Mutating a minibinder against a Leifsonia restriction endonuclease

The target was a restriction endonuclease, a DNA-cutting enzyme, from Leifsonia sp. Leaf264; the sequence used may be just one domain. The binding site was a mostly helical surface where leucines and valines lay among histidines and acidic residues. All structures and binding effects described here were computed, and none was measured.

Target sequence: MELDNHDHHLAYRLLGVGSTDGQSIDRHQNTGRFLYRHAGSLMEEVTIACFAHAFPGSGKQMIDNTVGTKPAQFEIDCLVGQDAIEIKWRDATTDGDHVSKELARLTTIAAAGLRPVRLMYFEPQRQQARKIQGRLRESYLQSGGEYHSGDDAWIYVESRTTVDLRSVLEDLSSHLR

Starting binder sequence: SVERFFAEAEAELAAHPDDPDLRIFYRVKVAIRFLIERQASPGDPAGDEEEAAFWARFLRLVR

Predicted starting complex, target first:
């Protein structure tokens, strides 16, 4: 979350500098702001790290698009055995073109004999987003896959990897305070 | 060992010298990876010493 205008310069001075004890109160705020800006990439990487720790060789994989030519390939965020895991930190899916691409990706994964798994570390809040995610959930389940959102996403990661990733992030946050 | 985590972070950072935000990003990523591995060894006194050393070094780097 971005600070208002009069605090904007203070935030930039704190973001890139090691702090003294007098600035330690803002350190967890700076960590939270950093995670907010980079949360998607960070959450993908740390989730993959949990699975790679528990199942060596797990990680990103490319597969050819078998539904169309745009894009030529789809990225699987984390392939764990036969499970093709898609990782989302926040809901950005709000239009039909984006949904069509997600369904083509799902179809391609299923045609490759993989089990599609969607991990969403959030619950959609807006009505349109809930409707879109509901349709995606149905499509995942009809393809023999899994759909885990909110608390269920954290539980899924712990159940598969034995790593309580939420507690890992909370522990880091407490050390940065 | 603790040194391997920081060596990996420095290598990733060296690949991206023009982006100061990545310094924080890779150090946070290192901490998370360390904590992931630490959960496999709860209550181990050798692991407790490694964790204390990790935090001392990590906090110096992000200060």
């Amino acid at each position: 979350m971005e600070l208002d205008n009069h605090d904007h310069h203070l935030a930039y001075r704190l973001l890139g500098v090691g702090s003294t004890d007098g600035q330690s109160i803002d350190r967890h705020q700076n960590t939270g702001r950093f995670l907010y800006r980079h949360a998607g990439s960070l959450m993908e990487e740390v989730t993959i790290a949990c699975f790679a720790h528990a199942f060596p060789g797990s990680g990103k994989q490319m597969i050819d698009n078998t539904v169309g030519t745009k894009p030529a390939q789809f990225e699987i965020d984390c392939l764990v055995g036969q499970d093709a895991i898609e990782i989302k930190w926040r809901d950005a899916t709000t239009d039909g073109d984006h949904v069509s691409k997600e369904l083509a990706r799902l179809t391609t994964i299923a045609a490759a004999g993989l089990r599609p798994v969607r991990l969403m570390y959030f619950e959609p809040q807006r009505q349109q987003a809930r409707k879109i995610q509901g349709r995606l959930r149905e499509s995942y389940l009809q393809s023999g896959g899994e759909y885990h959102s909110g608390d269920d996403a954290w539980i899924y990661v712990e159940s598969r990897t034995t790593v309580d990733l939420r507690s890992v992030l909370e522990d880091l946050s407490s050390h940065l305070r | 060992s603790v040194e391997r985590f920081f060596a990996e972070a420095e290598a990733e950072l060296a690949a991206h010298p023009d982006d100061p935000d990545l310094r924080i990003f890779y150090r946070v990523k290192v901490a998370i990876r360390f904590l992931i591995e630490r959960q496999a060894s709860p209550g181990d006194p050798a692991g407790d010493e490694e964790e204390a050393a990790f935090w001392a070094r990590f906090l110096r780097l992000v200060r």

The 63-residue binder met the site with its second helix, including positions 22 to 39, and its third, including positions 46 to 62. A script chose the mutations, applying each round to the running best, initially the starting design. Below, target residues are identified as such; all others belong to the binder.

Round 1 combined L35M, Q39E and F58M, and the design was far less likely to bind, by the model. L35 and F58 had both rested on target L172, while Q39 had hydrogen-bonded to the target's S167 and D164 backbone. No reliable pose emerged, so the loss could not be traced to one mutation, and the starting design was kept.

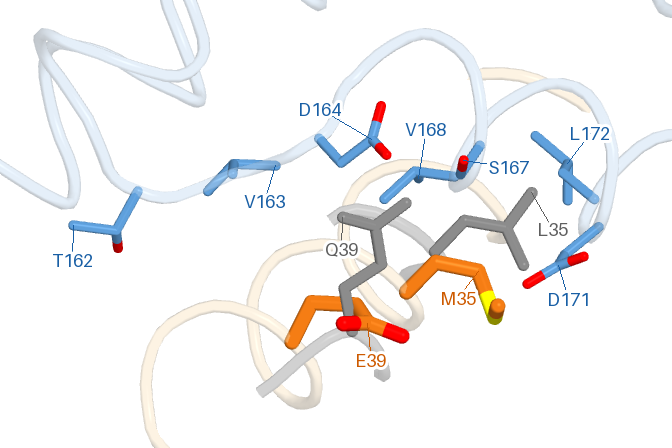
Q39E and L35M near target D164, S167, V168 and L172, with old side chains gray, new ones orange and target residues blue. Only one of the repeated predictions is pictured each time, with dashes for its possible hydrogen bonds; the description keeps to bonds found in a majority of the models.

Round 2 tested Q39V alone, and predicted affinity was lower. Valine touched target H53 and V163 but could not make glutamine's hydrogen bonds. The binder shifted, and F25 lost contact with target E45. This suggested that the amide at 39 helped hold the helix in position, so glutamine stayed.

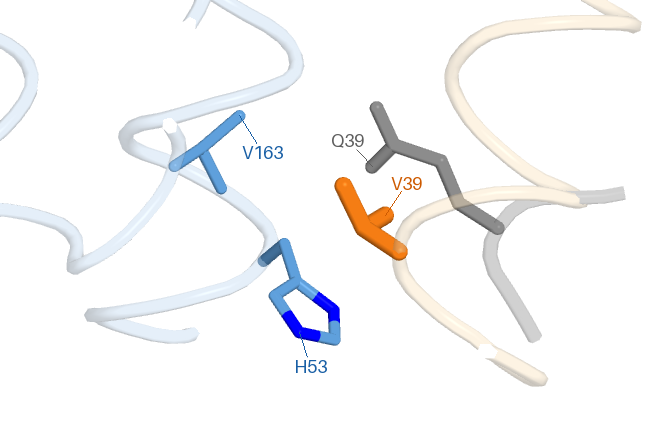
Q39V near target H53 and V163, with the old binder laid onto the new pose.

In round 3, A31G, Q39S and R63L were computed to be highly unfavorable together, and were dropped. The model could not place the binder with confidence. A31 had touched target L172, whereas the terminal R63 had no regular partner. Glycine may have loosened the helix, and serine may have been too short to replace glutamine's bonds.

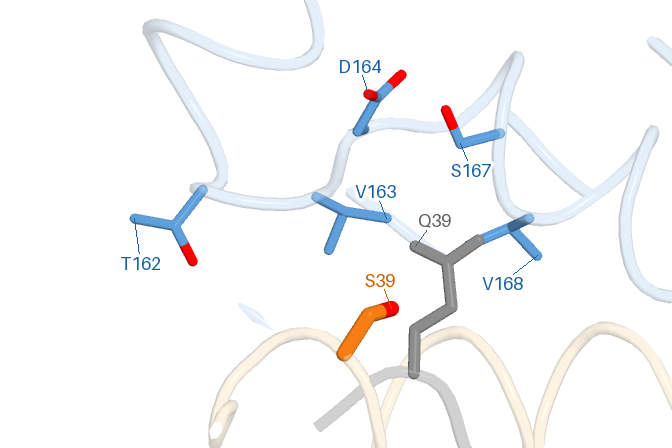
Q39S near target D164, S167 and V168.

With I24K, L35E and I36V in round 4, the modelled interface deteriorated sharply. Again there was no dependable pose, and the set was discarded. I24 had lain against target F34, L35 against target V168 and L172, and I36 against target A49, C50, H53 and V163. Putting charges on two hydrophobic contacts was a plausible cause, although the smaller valine may have contributed.

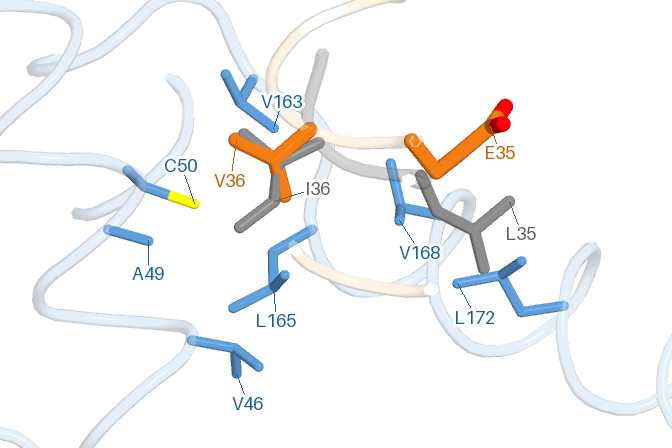
I36V and L35E near target C50, V163, V168 and L172.

Round 5 introduced V62F, which was inferior by the score. Valine had only grazed target V17, G18 and L176, and phenylalanine found no lasting contact. Elsewhere, W55 lost target L172, Q39 traded target V168 for V163, and A40 reached target H53. The ring may have disturbed the binder's seating, and it was not kept.

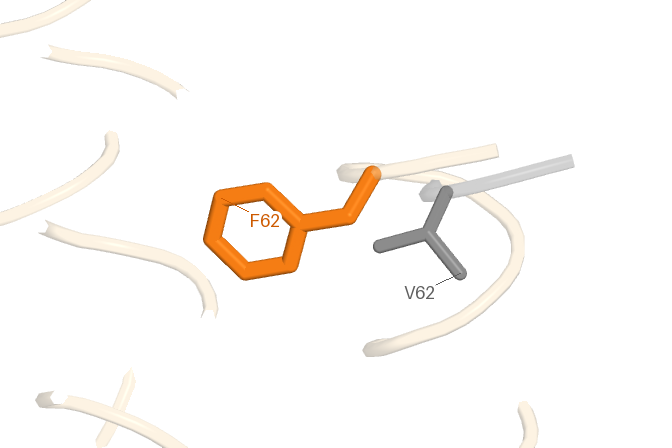
V62F, with the old binder laid onto the new pose and no target residue near enough to draw.

Round 6 paired L22M with F25Y, and the modelled interface improved. Methionine reached target F34, where leucine had made no consistent contact. Tyrosine kept phenylalanine's packing on target H38 and L42, added target L15 and S41, and hydrogen-bonded to the target's E45 and L42 backbone. A ring bearing a hydroxyl seemed suited to this partly polar patch, though neither mutation was tested alone. The pair entered the running best.

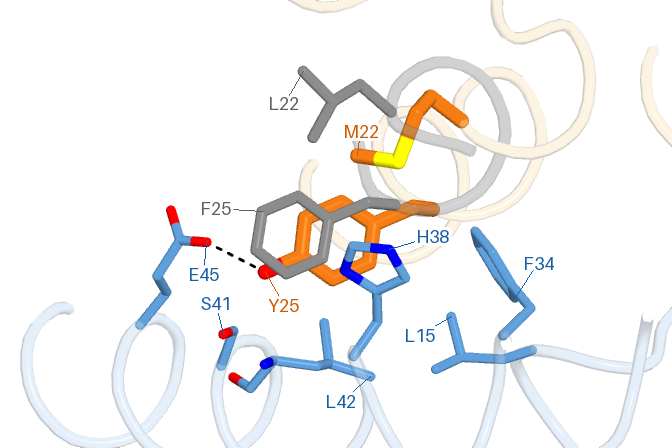
F25Y and L22M near target F34, H38, S41, L42 and E45.

After Q39E and V62L in round 7, the design was less likely to bind, by the model, and was set aside. Leucine, like valine, merely brushed target L176. Glutamate touched target V163 but lost both of glutamine's hydrogen bonds. It lacks the amide's hydrogen donor and brings a negative charge near target D164, making it the likelier cause.

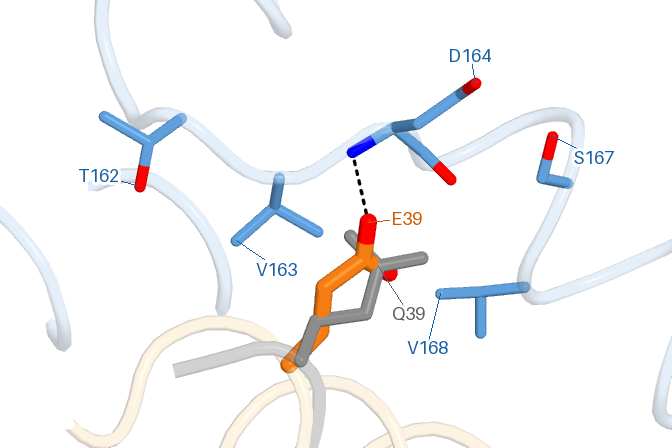
Q39E near target V163, D164 and S167.

Round 8 brought Y25L, A31E and E37D, and predicted affinity was much lower. Leucine gave up tyrosine's contacts and hydrogen bonds, touching only target F34. E31 put a charge against the target's nonpolar L172, while position 37 still just skimmed target H53. W55 also lost its packing on target L172 and H175. Either of the first two mutations could have been responsible, and none was retained.

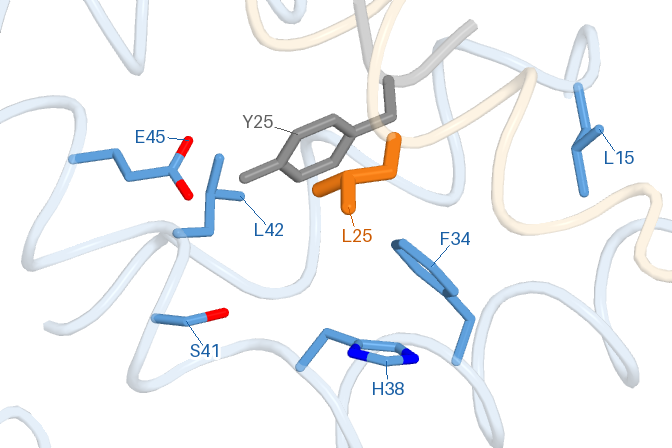
Y25L near target F34, H38, L42 and E45.

The single mutation I32V, in round 9, was computed to be unfavorable. Isoleucine had spanned target L42, V46, L169 and L172; valine, one carbon shorter, reached only target V46 and L169. This hydrophobic pocket apparently needed the extra bulk, and isoleucine remained.

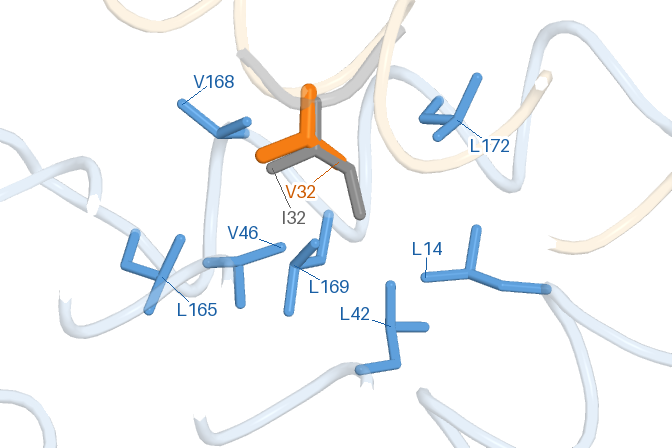
I32V near target L42, V46, L169 and L172.

Round 10 tried I24V, I32E and V62T, a set far inferior by the score and also discarded. No trustworthy pose was found. I24 had by then been resting on target L15 and V17, and V62 was peripheral. The strongest suspect was glutamate at 32, since burying a charge among leucines and valine is costly.

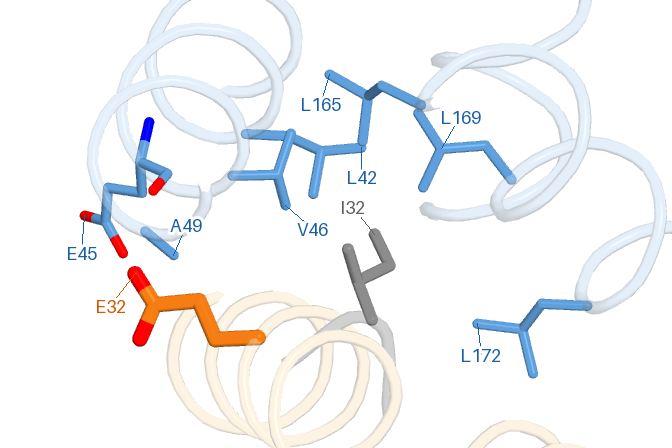
I32E near target L42, V46, L169 and L172.

In round 11, W55I made the design more likely to bind, by the model. Tryptophan had covered target L172 and H175, whereas isoleucine touched only the histidine. L59 gained contact with target H175, and I32 lost target L172. The smaller side chain may have let the third helix settle differently, but the contacts did not clearly explain the gain. W55I was carried forward.

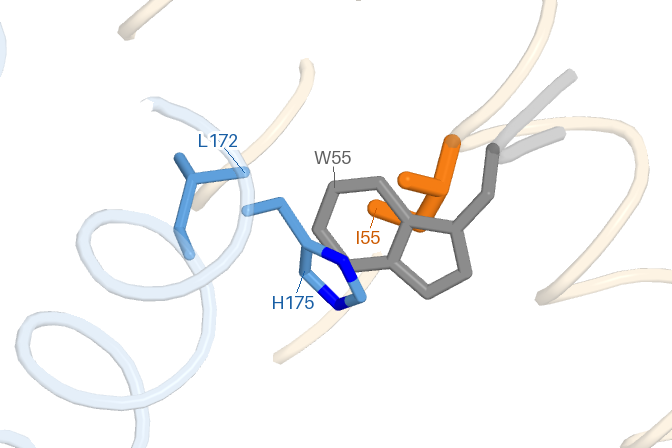
W55I near target L172 and H175.

Round 12 added A9Y, R27A and F58W, and predicted affinity was higher. Neither position 9, in the first helix, nor position 27 contacted the target steadily before or after. Tryptophan at 58 covered target L172 and L176, where phenylalanine had by then reached only L172. The broader ring offered the most direct explanation, though indirect effects of the others remained possible. All three joined the running best.

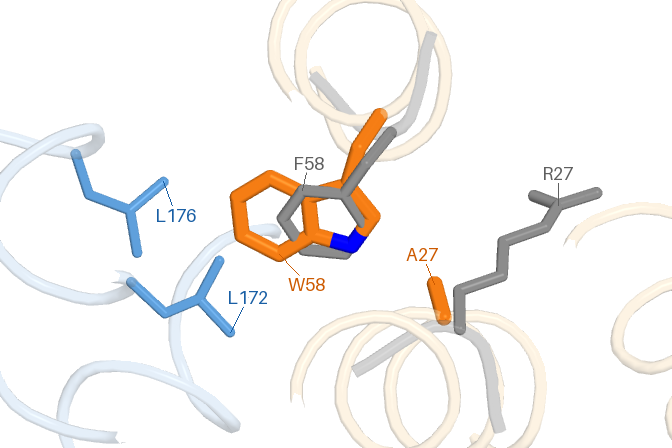
F58W and R27A, with target L172 and L176.

I24H and S41N, in round 13, left the design about level by the score, and were not adopted. Histidine kept isoleucine's contact with target L15 and lost target V17, but hydrogen-bonded to the target backbone at L14 and L15, perhaps an even trade. N41, in a loop, only grazed target H53.

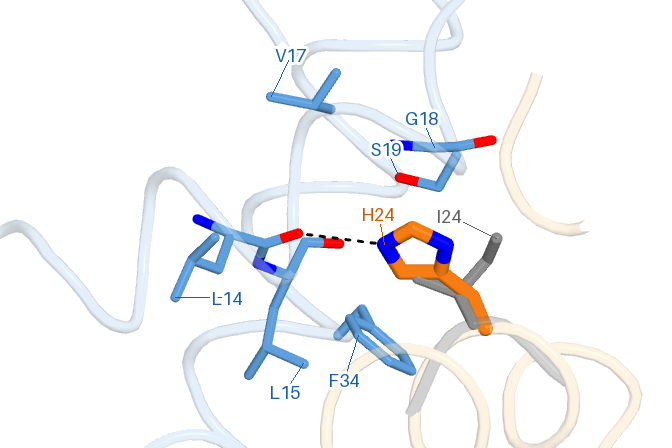
I24H near target L14, L15 and V17.

Round 14 made K29N and W58I, and the modelled interface deteriorated greatly. Asparagine replaced lysine's salt bridge to target E45 with a neutral hydrogen bond. Isoleucine lost tryptophan's hold on target L172 and L176. I32 and L59, respectively, picked up those leucines, apparently without compensating. Both losses could have mattered, and the running best stood.

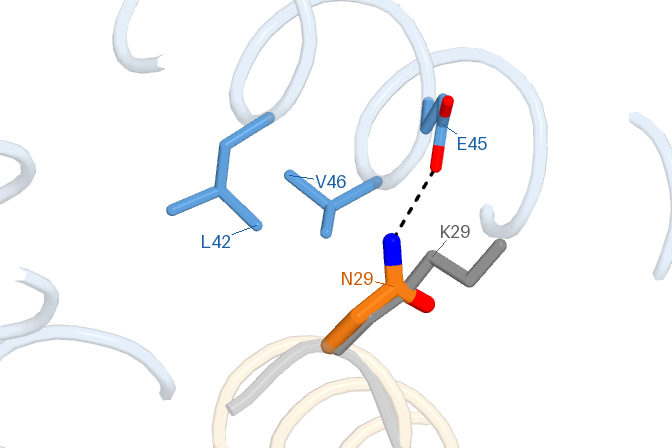
K29N near target L42, E45 and V46.

For I24H with V62I in round 15, predicted affinity was essentially unchanged. Histidine again touched target L15 and bonded to the target's L14 backbone. Position 62 exchanged faint contacts with target V17 and D21 for an equally faint one with target L176. Neither mutation was kept.

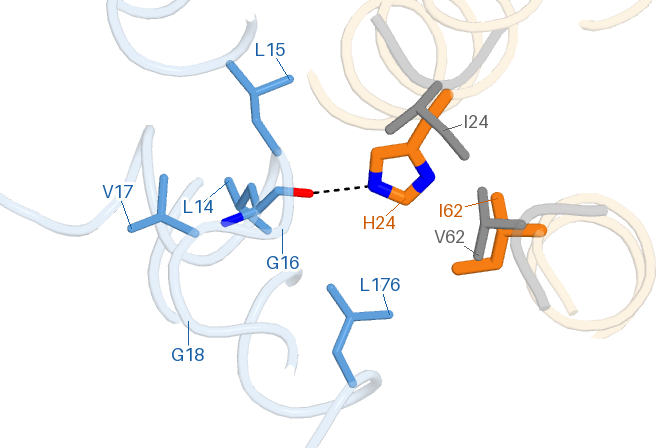
I24H and V62I near target L14, L15, V17 and L176.

Round 16 combined I24H, A46N and V62I, which were computed to be roughly neutral and were not carried forward. Positions 24 and 62 behaved as in the previous round. Position 46 had no steady target partner as either alanine or asparagine, which probably explained its tolerance.

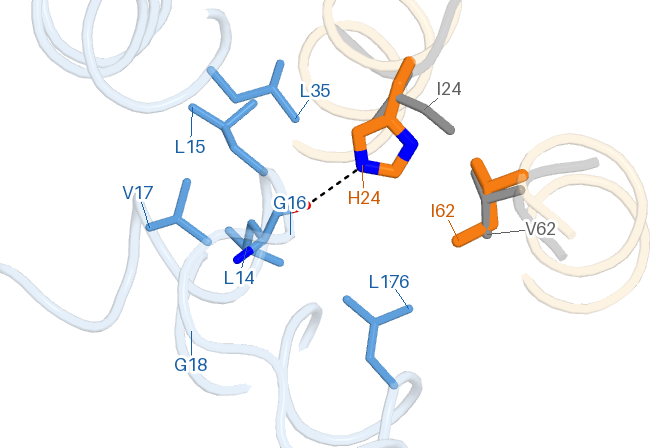
I24H and V62I near target L14, L15, G18 and L176.

With I24M, Y25K and W58M in round 17, the design was much less likely to bind, by the model, and was passed over. M24 and K25 both touched target F34 in place of the earlier partners, and tyrosine's hydrogen bonds vanished. M58 made no steady contact. Flexible chains apparently could not stand in for the two rings, although their shares of the loss were unresolved.

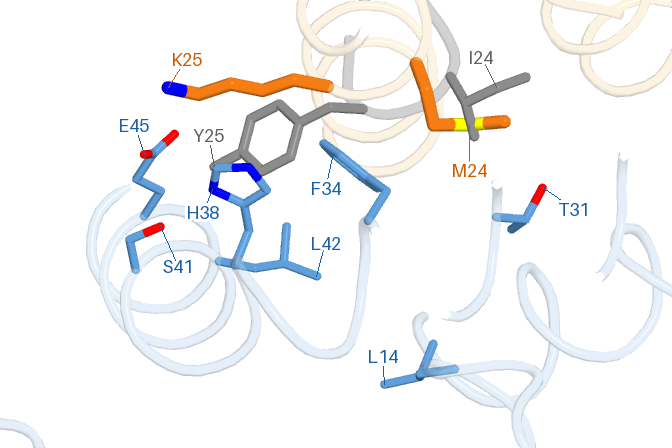
Y25K and I24M near target F34, H38, L42 and E45.

Round 18 applied Y25F, K29L and I55W, and the result was inferior by the score. Phenylalanine retained most of tyrosine's packing without its hydrogen bonds, and leucine touched target E45 without a salt bridge. Tryptophan regained target L172 and hydrogen-bonded to target H175, yet it had already compared poorly with isoleucine in round 11. All three may have contributed, and none was kept.

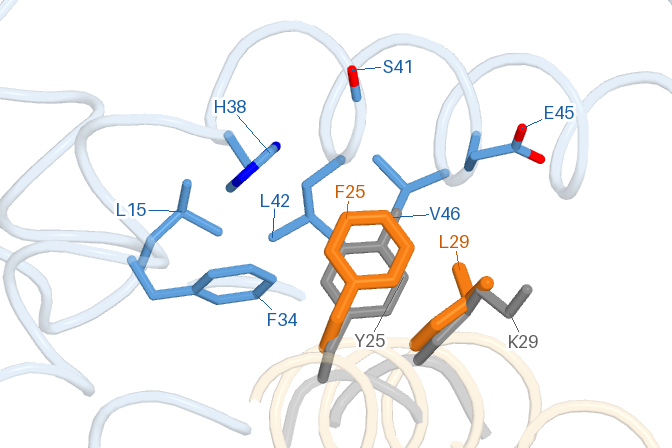
Y25F and K29L near target H38, S41, L42 and E45.

The best design overall came from round 12 and carried A9Y, L22M, F25Y, R27A, W55I and F58W. Its interface was modelled with confidence, and it was far superior to the start by the score.

Final binder sequence: SVERFFAEYEAELAAHPDDPDMRIYYAVKVAIRFLIERQASPGDPAGDEEEAAFIARWLRLVR

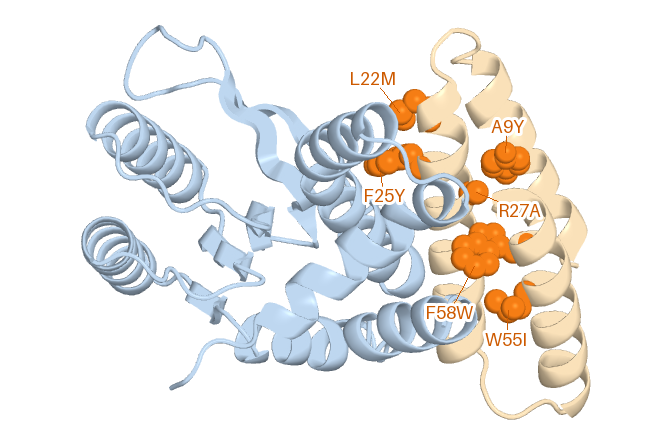
The final complex, with the target pale blue, the binder pale orange and side chains that differ from the start as orange spheres.

For this target, the predictions favored a hydrophobic second-helix face with polar anchors at both ends. Isoleucine at 32 filled the pocket at target L42, V46 and L169, flanked by V28, A31, L35 and I36. At one end, tyrosine at 25 and lysine at 29 engaged target E45; at the other, glutamine at 39 bonded to the target's S167 and D164 backbone. On the third helix, the model preferred isoleucine to tryptophan at 55, beside target H175, and the best design had tryptophan at 58, over target L172 and L176. Support for the choices at 25, 29 and 58 came only from combined mutations, while position 24 tolerated histidine.

The predictions argued against shortening I32, replacing Q39 or placing phenylalanine at 62. Less conclusively, they also disfavored glutamate at 31, 32 or 35, losing the rings at 25 or 58, and giving up the salt bridge to target E45.